Side-chain requirements for a minibinder against a molybdopterin synthase sulfur carrier subunit

The site on the molybdopterin synthase sulfur carrier subunit from Bacillota mixes exposed hydrophobic side chains with charged ones, most of them glutamates. A binder must therefore cover nonpolar surface without stripping water from charges that it cannot pair. All structures here are models, and every effect on binding is a computed judgment of the predicted interface, not a measurement.

Target sequence: MINVLFFAAIREEAGVEQVTVDKQDITVKELKEYVQETYKLSSLKQTMTAVNEEFVTDEETIGTGDTVAFIPPVSGG

Starting binder sequence: PPLPGLTAADLAAIRESKRINLRLAEIVNGFYNEFIRRGVPTPARRALSRRFVRNLLRLLRAADRLSMPVPEMERRLRRIRELLRRYREAVAAS

Predicted starting complex, target first:
């Protein structure tokens, strides 16, 4: 199980602060795609990602027990 | 008609919130850009990055829940700005 945290506009779209995802050994990019489709979210391509309170790139692999935060881009970009 | 109009204090609070959000955006984007540019961090940069993310996520959650007074939000914003400054210094020293 992967714990996924939503903040700000992403939280508003999802309607919840967090979900659990029954996946393992997937990349951040793959998790973004899965979550977008499953929870009907706008694109997460531009979001910053943190795994276990560390910033990571879309290439990072995520496993069981990891906590993933999607941080929406804010104005300026 | 709608509820009584916003007071000057209400409008000031809305402008304050927008200003805080813009400052937050600049700091977070600055930190993330330094992070993606630098690859695998040294132990010192990793520690600063973890502290930055921890403080950021607490601030974002408190903002979502409207559970933090504006002065406390500003203190935490100053804290993450300080962590960005230290991160940039650690990058420059390496």
């Amino acid at each position: 199980m992967i714990n996924v945290l939503f903040f700000a506009a992403i939280r508003e779209e999802a309607g919840v602060e967090q979900v659990t995802v029954d996946k393992q050994d997937i990349t951040v990019k793959e998790l973004k795609e899965y979550v977008q489709e499953t929870y009907k979210l706008s694109s997460l391509k531009q979001t910053m990602t943190a795994v276990n309170e560390e910033f990571v790139t879309d290439e990072e692999t995520i496993g069981t027990g990891d906590t993933v935060a999607f941080i929406p881009p804010v104005s300026g970009g | 008609p709608p509820l009584p109009g916003l007071t000057a204090a209400d409008l000031a609070a809305i402008r304050e919130s927008k200003r805080i959000n813009l400052r937050l955006a600049e700091i977070v984007n600055g930190f993330y850009n330094e992070f993606i540019r630098r690859g695998v961090p040294t132990p010192a940069r990793r520690a600063l990055s973890r502290r930055f993310v921890r403080n950021l996520l607490r601030l974002l959650r408190a903002a979502d829940r409207l559970s933090m007074p504006v002065p406390e939000m500003e203190r935490r914003l100053r804290r993450i700005r300080e962590l960005l400054r230290r991160y940039r210094e650690a990058v420059a020293a390496s």

The starting design is a 94-residue helical minibinder. Its first helix lies against target Met48, Phe55 and Val74, and its second runs from target Glu54 past Ile71 and Phe7 to Arg11 and Glu17. Each round mutates the binder and compares the result with the reference, the best design so far.

In round 1, Arg61 to Lys leaves the design a weaker predicted binder. In the second helix, Arg61 hydrogen-bonds to the backbone of target Phe6 and Glu17, packs against Phe7 and Glu17, and forms a salt bridge with Glu17. Lysine only grazes Phe7. Positive charge alone seems insufficient, probably because lysine lacks the reach and multiple donors of the flat guanidinium group. Arginine stays.

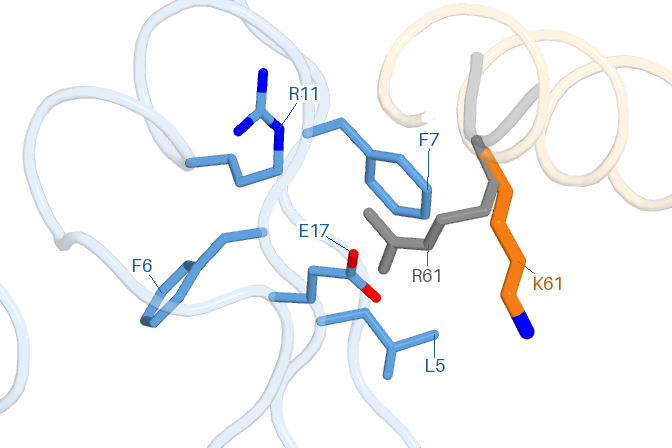
Arg61 to Lys, with the old side chain in gray, the new one in orange, and target residues including Phe6, Phe7 and Glu17 in blue. Throughout, dashed lines are the polar contacts of just the one model drawn; the text goes by what most predictions agree on, which may be fewer bonds.

Round 2 tests Ser49 to Phe, and the variant is predicted to bind much worse than the reference. The serine, also in the second helix, lightly touches target Glu53 and Phe55. With phenylalanine there is no reliable model of the complex, which suggests too little room for a ring. The mutation is dropped.

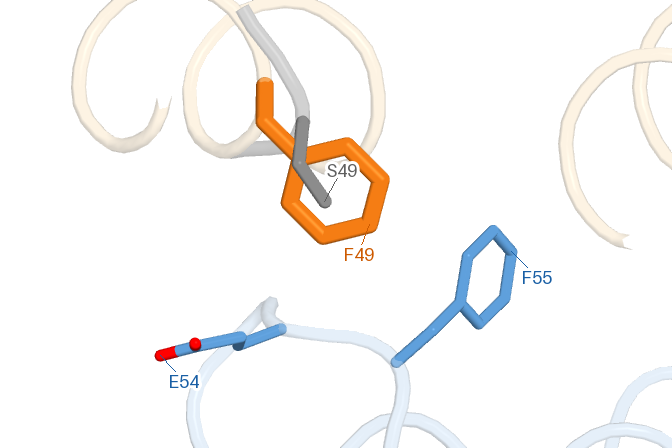
Ser49 to Phe beside target Glu54 and Phe55.

With Asn29 to Trp and Asp64 to Met in round 3, the modelled complex is likely looser. Trp29 loses the asparagine's faint contact with target Met48 and Val74. Met64 packs on target Phe7 and Arg11, but cannot reproduce the aspartate's salt bridge with Arg11 or its hydrogen bond to the Ala8 backbone. Nearby, binder Arg61 loses its backbone hydrogen bonds. The added packing may not repay these polar losses, and neither mutation is kept.

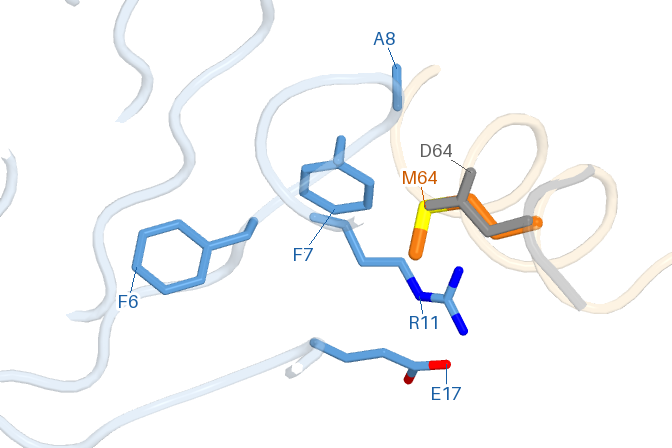
Asp64 to Met near target Phe7, Ala8 and Arg11.

If Tyr32 to Arg and Phe35 to Leu are made, as in round 4, binding is expected to be poorer. Both sit in the first helix. Position 32 keeps its contact with target Met48 but loses Phe55, while position 35 keeps Phe55 but loses Val56. Reduced coverage of this hydrophobic patch is a plausible cause, though the two effects cannot be separated. The reference stands.

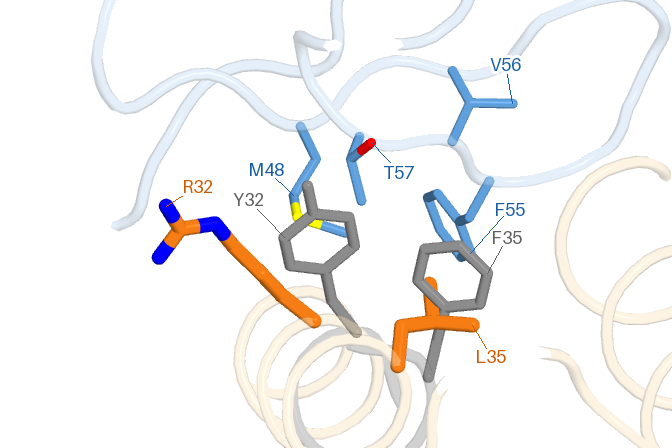
Tyr32 to Arg and Phe35 to Leu near target Met48, Phe55 and Val56.

In the presence of Val53 to Leu and Arg54 to Ser, in round 5, predicted binding appears diminished. The leucine adds target Ala50 and Glu54 to the valine's contacts with Glu53 and Phe55. The short, neutral serine gives up a salt bridge with target Glu53, and binder Phe35 loses target Val56. Either the lost ion pair or crowding by leucine could be responsible, and both mutations are discarded.

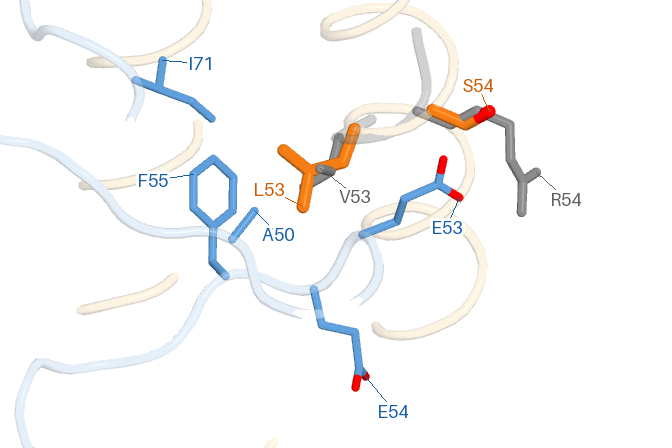
Val53 to Leu and Arg54 to Ser facing target Ala50, Glu53, Glu54 and Phe55.

In round 6, Phe31 to Tyr with Arg61 to Leu leaves a far weaker predicted binder. Tyr31 packs on target Phe55 as the phenylalanine does. Leu61 barely reaches target Phe7 and offers neither charge nor side-chain hydrogen bonds to Glu17. Given round 1, the missing arginine is the likelier cause. The pair is not retained.

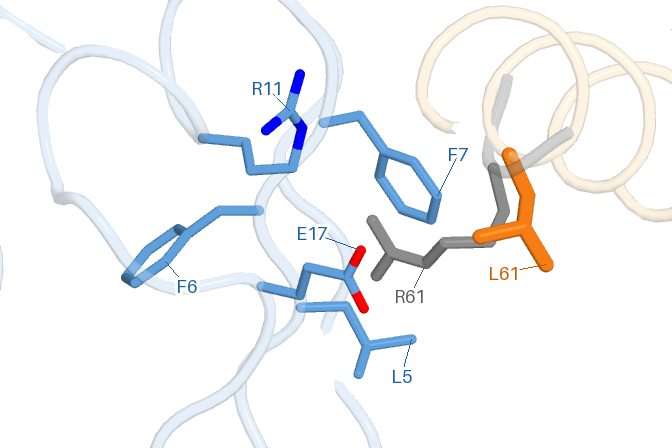
Arg61 to Leu near target Phe6, Phe7 and Glu17.

The round 7 variant, carrying Leu60 to Phe and Arg65 to Gly, is computed to bind worse than the reference. Phe60 meets the same target residues as leucine, Phe7 and Ile71, so its bulk reaches no new partner. Gly65 removes a salt bridge with target Glu17, and binder Arg61 loses its hydrogen bond to that residue's backbone. Either mutation could contribute, and neither is kept.

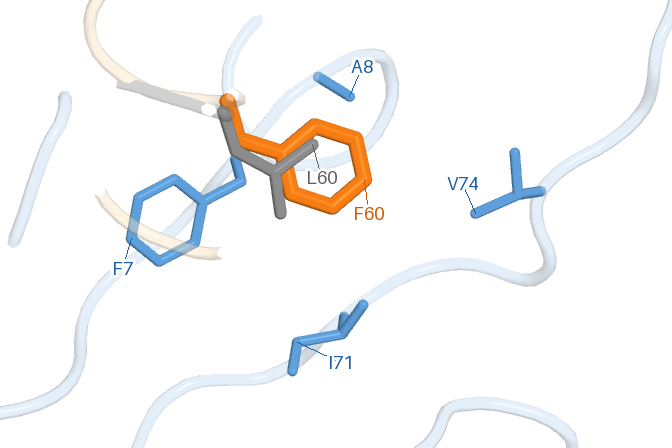
Leu60 to Phe beside target Phe7 and Ile71.

The complex bearing Ile80 to Val, in round 8, is predicted to be about as tight as the reference. The position lies in the third helix, and neither side chain holds a contact with the target. Isoleucine remains.

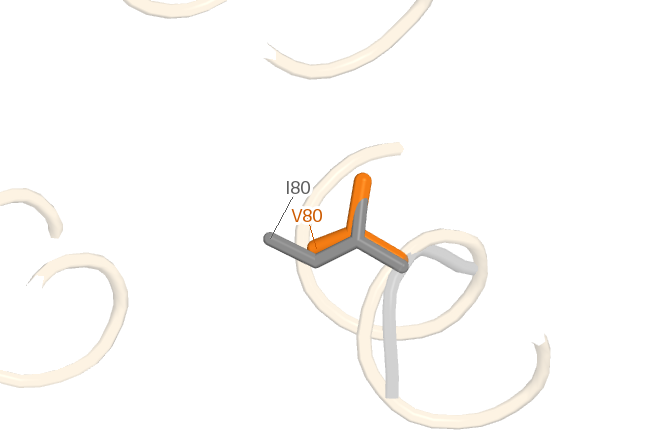
Ile80 to Val, with no target residue near enough to be drawn.

When round 9 makes Arg46 to His and Val53 to Tyr, binding is expected to be much poorer. In the reference, Arg46 forms a salt bridge with target Glu54, and Val53 rests on target Glu53 and Phe55. The variant gives no dependable binding mode, so any explanation is tentative: histidine is short and mostly neutral, and tyrosine may overfill the valine's space. Both are dropped.

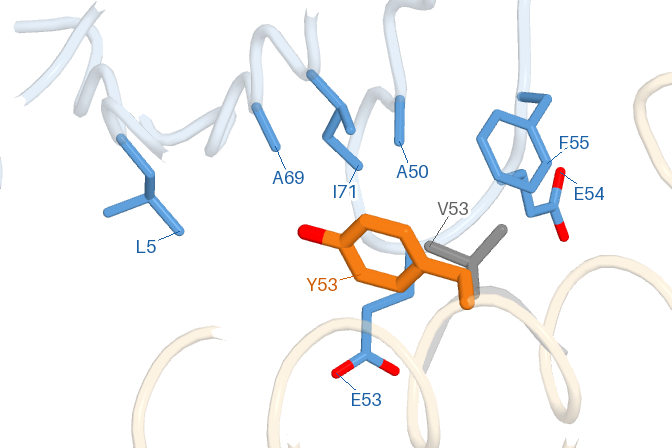
Val53 to Tyr near target Ala50, Glu53, Phe55 and Ile71.

With Asn21 to Leu and Asn29 to Leu in round 10, predicted binding appears enhanced. Neither leucine contacts the target consistently in this model, and the light touch of Asn29 on target Met48 and Val74 disappears, so contacts do not explain the gain. Leucine favors helices more than asparagine does and may steady the first helix. This variant becomes the reference.

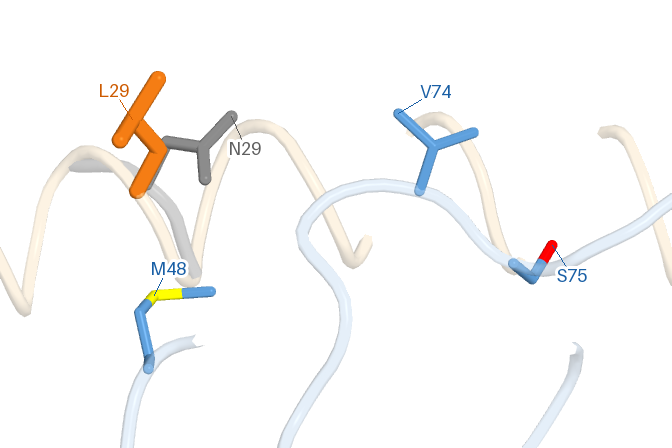
Asn29 to Leu near target Met48 and Val74.

In round 11, Phe35 to Leu with Leu60 to Tyr leaves the binder weaker in the prediction. Leu35 loses target Phe55 and Val56, while Tyr60 keeps Phe7 and adds Ala8. The binder also shifts: its Ala25 and Glu26 meet target Met48 as its Val28, Phe31 and Tyr32 lose packing contacts. A smaller anchor at 35 or a larger ring at 60 could drive this movement. Neither is carried forward.

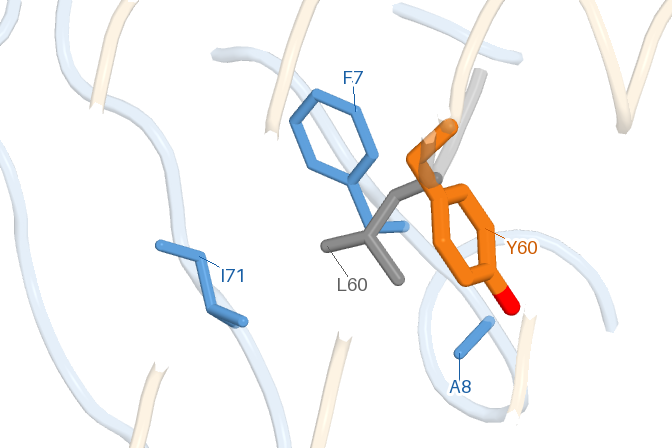
Leu60 to Tyr beside target Phe7, Ala8 and Ile71.

Round 12 tests Ser49 to Val, and the variant is predicted to bind better than the reference. Valine packs against target Phe55, which serine only brushes. The first helix also resettles, with binder Leu22 gaining target Pro72 and Val74 and binder Ala25 gaining Met48, at the expense of contacts from positions 28, 31 and 32. Taken with round 2, this suggests a space suited to a small nonpolar group. The variant becomes the reference.

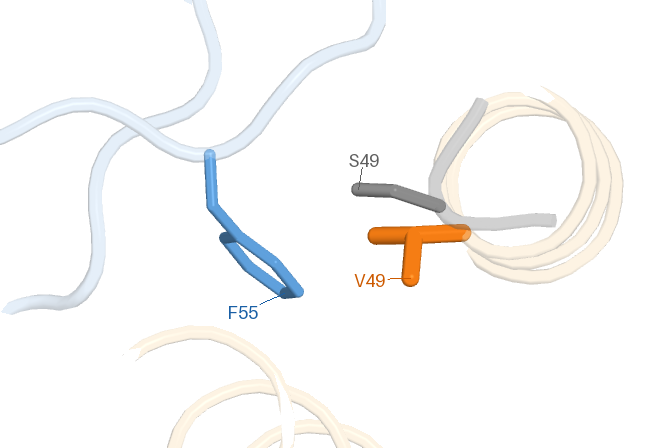
Ser49 to Val beside target Phe55.

With Arg19 to Met and Arg61 to Tyr in round 13, the modelled complex is likely much looser. Arg19 only skims target Val74, whereas Arg61 holds its network with target Phe6, Phe7 and Glu17 despite the like charge of nearby Arg11. The variant cannot be placed on the target with confidence. Earlier rounds point to the loss of Arg61, although this one does not isolate it. Both arginines stay.

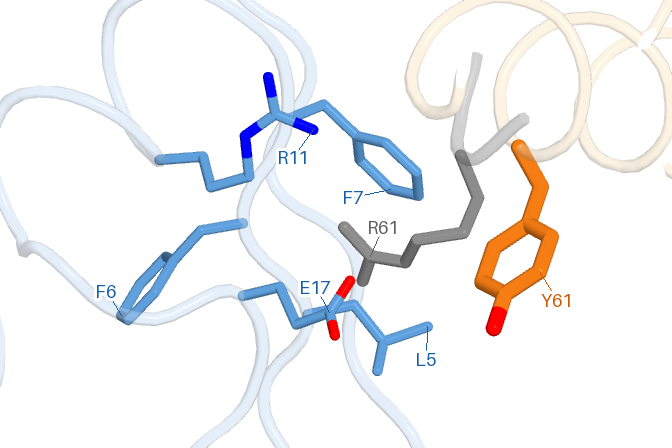
Arg61 to Tyr near target Phe6, Phe7, Arg11 and Glu17.

If Tyr32 to His and Arg65 to Gly are made, as in round 14, binding is expected to be comparable. Histidine still packs on target Phe55 and trades the tyrosine's hydrogen bond to Glu54 for one to the Phe55 backbone. Gly65 again forfeits the salt bridge with target Glu17, and binder Arg61 loses its bond to the Phe6 backbone. Arg65 may be dispensable here, or the effects may cancel. The reference is unchanged.

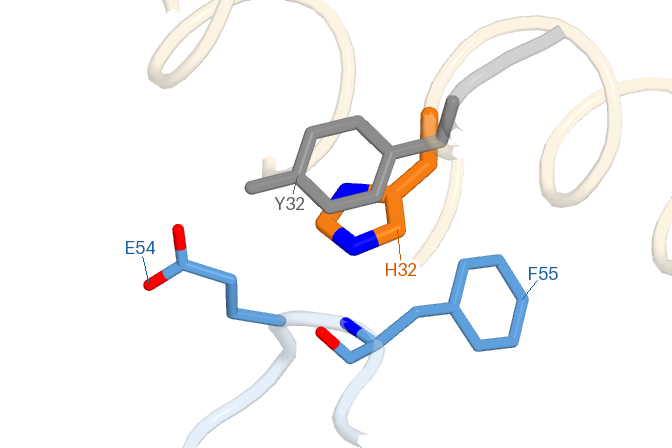
Tyr32 to His beside target Glu54 and Phe55.

In the presence of Ser17 to Ile and Tyr32 to Arg, in round 15, predicted binding appears stronger. Neither serine nor isoleucine at binder position 17 has a lasting target contact. Arg32 packs on target Phe55 and hydrogen-bonds to its backbone in place of the bond to Glu54, a role suited to a long side chain ending in donors. However, histidine makes the same contacts in round 14 without a net gain, and Arg32 belongs to a weaker pair in round 4. The benefit may thus depend on the surrounding sequence or on Ile17. Both mutations enter the reference.

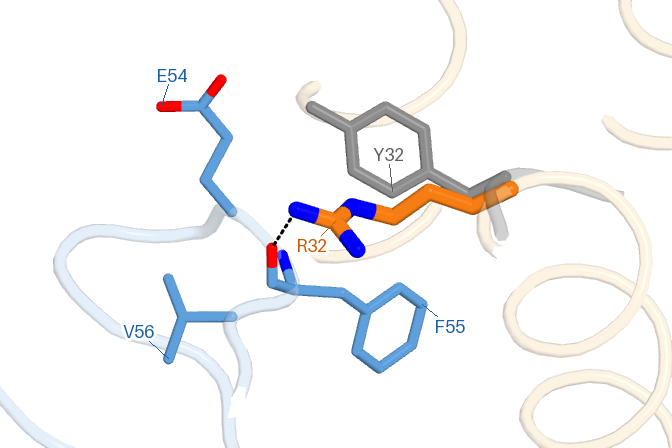
Tyr32 to Arg beside target Glu54, Phe55 and Val56.

In round 16, Ala44 to Glu with Glu74 to Arg leaves an equally good predicted binder. These binder positions, in the second and third helices, make no steady contact before or after, so their new charges probably face solvent. They are not adopted.

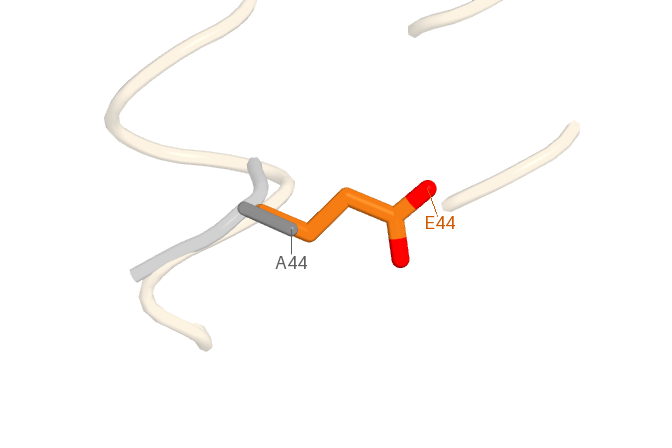
Ala44 to Glu, with no target residue near enough to be drawn.

The round 17 variant, Leu66 to Glu, is computed to bind about as well as the reference. The position lies in the loop after the second helix, where neither residue engages the target. Leucine is retained.

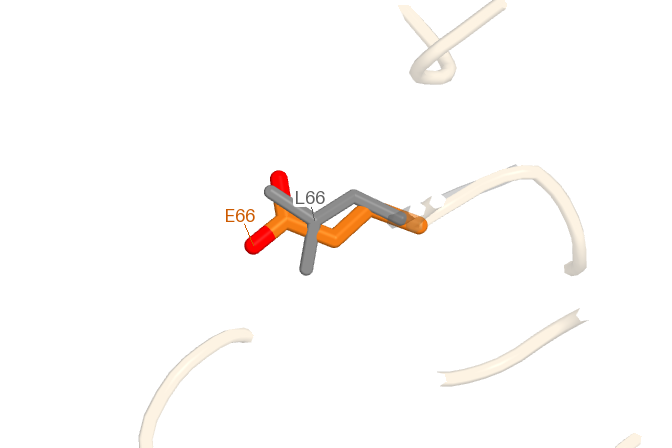
Leu66 to Glu, with no target residue within drawing range.

With Arg46 to Glu and Asp64 to Glu in round 18, the modelled complex is likely much looser. Glu64 keeps the hydrogen bond to the target Ala8 backbone and gains a salt bridge with Arg11. Glu46 loses the salt bridge with target Glu54 and puts a like charge in its vicinity. Binder Arg58 gains an ion pair with target Glu53, but the first helix loses contacts with Val74 and Phe55. The charge reversal is the more plausible cause, though it is not tested alone. Both mutations are dropped.

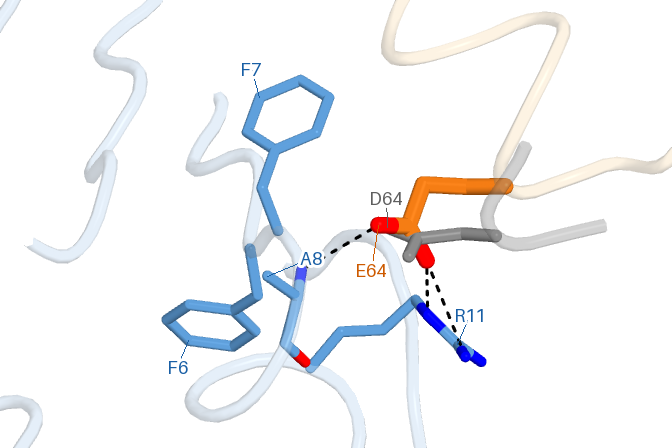
Asp64 to Glu near target Phe7, Ala8 and Arg11.

The best design overall is the round 15 variant, which carries Ser17 to Ile, Asn21 to Leu, Asn29 to Leu, Tyr32 to Arg and Ser49 to Val. It is predicted to bind far better than the starting design, with a confidently modelled interface.

Final binder sequence: PPLPGLTAADLAAIREIKRILLRLAEIVLGFRNEFIRRGVPTPARRALVRRFVRNLLRLLRAADRLSMPVPEMERRLRRIRELLRRYREAVAAS

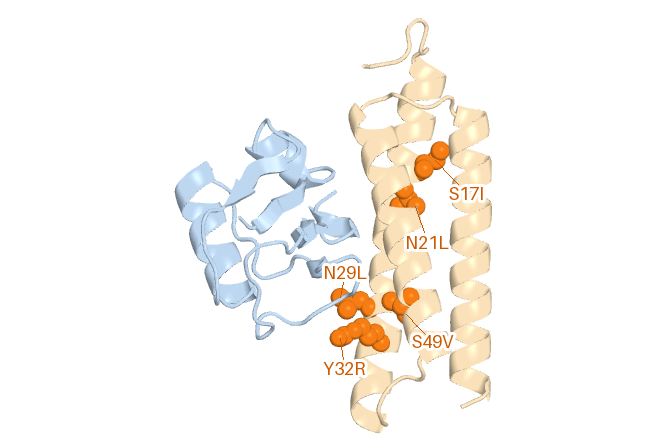
The final complex, with the target in pale blue, the binder in pale orange and the side chains that differ from the start as orange spheres.

The predictions favor a binder that combines compact hydrophobic packing with well-placed charges. The clearest requirement is arginine at binder position 61, against target Phe6, Phe7 and Glu17, where even lysine falls short. Evidence from paired mutations also favors Arg46 and Arg54 opposite target Glu54 and Glu53, and a carboxylate at 64 beside target Ala8 and Arg11. Between these, binder Val53 covers target Phe55, Leu57 covers Phe7, Ala69 and Ile71, and Leu60 rests on Phe7, while position 49 prefers valine to serine. In the final model's first helix, Leu22, Ala25, Glu26, Val28 and Leu29 span the target surface from Pro72 and Val74 to Met48 and Phe55, and Arg32 supplies a donor to the Phe55 backbone. The predictions disfavor phenylalanine at 49 and, less certainly, aromatic rings at 53 and 60, leucine at 35 and a negative charge at 46.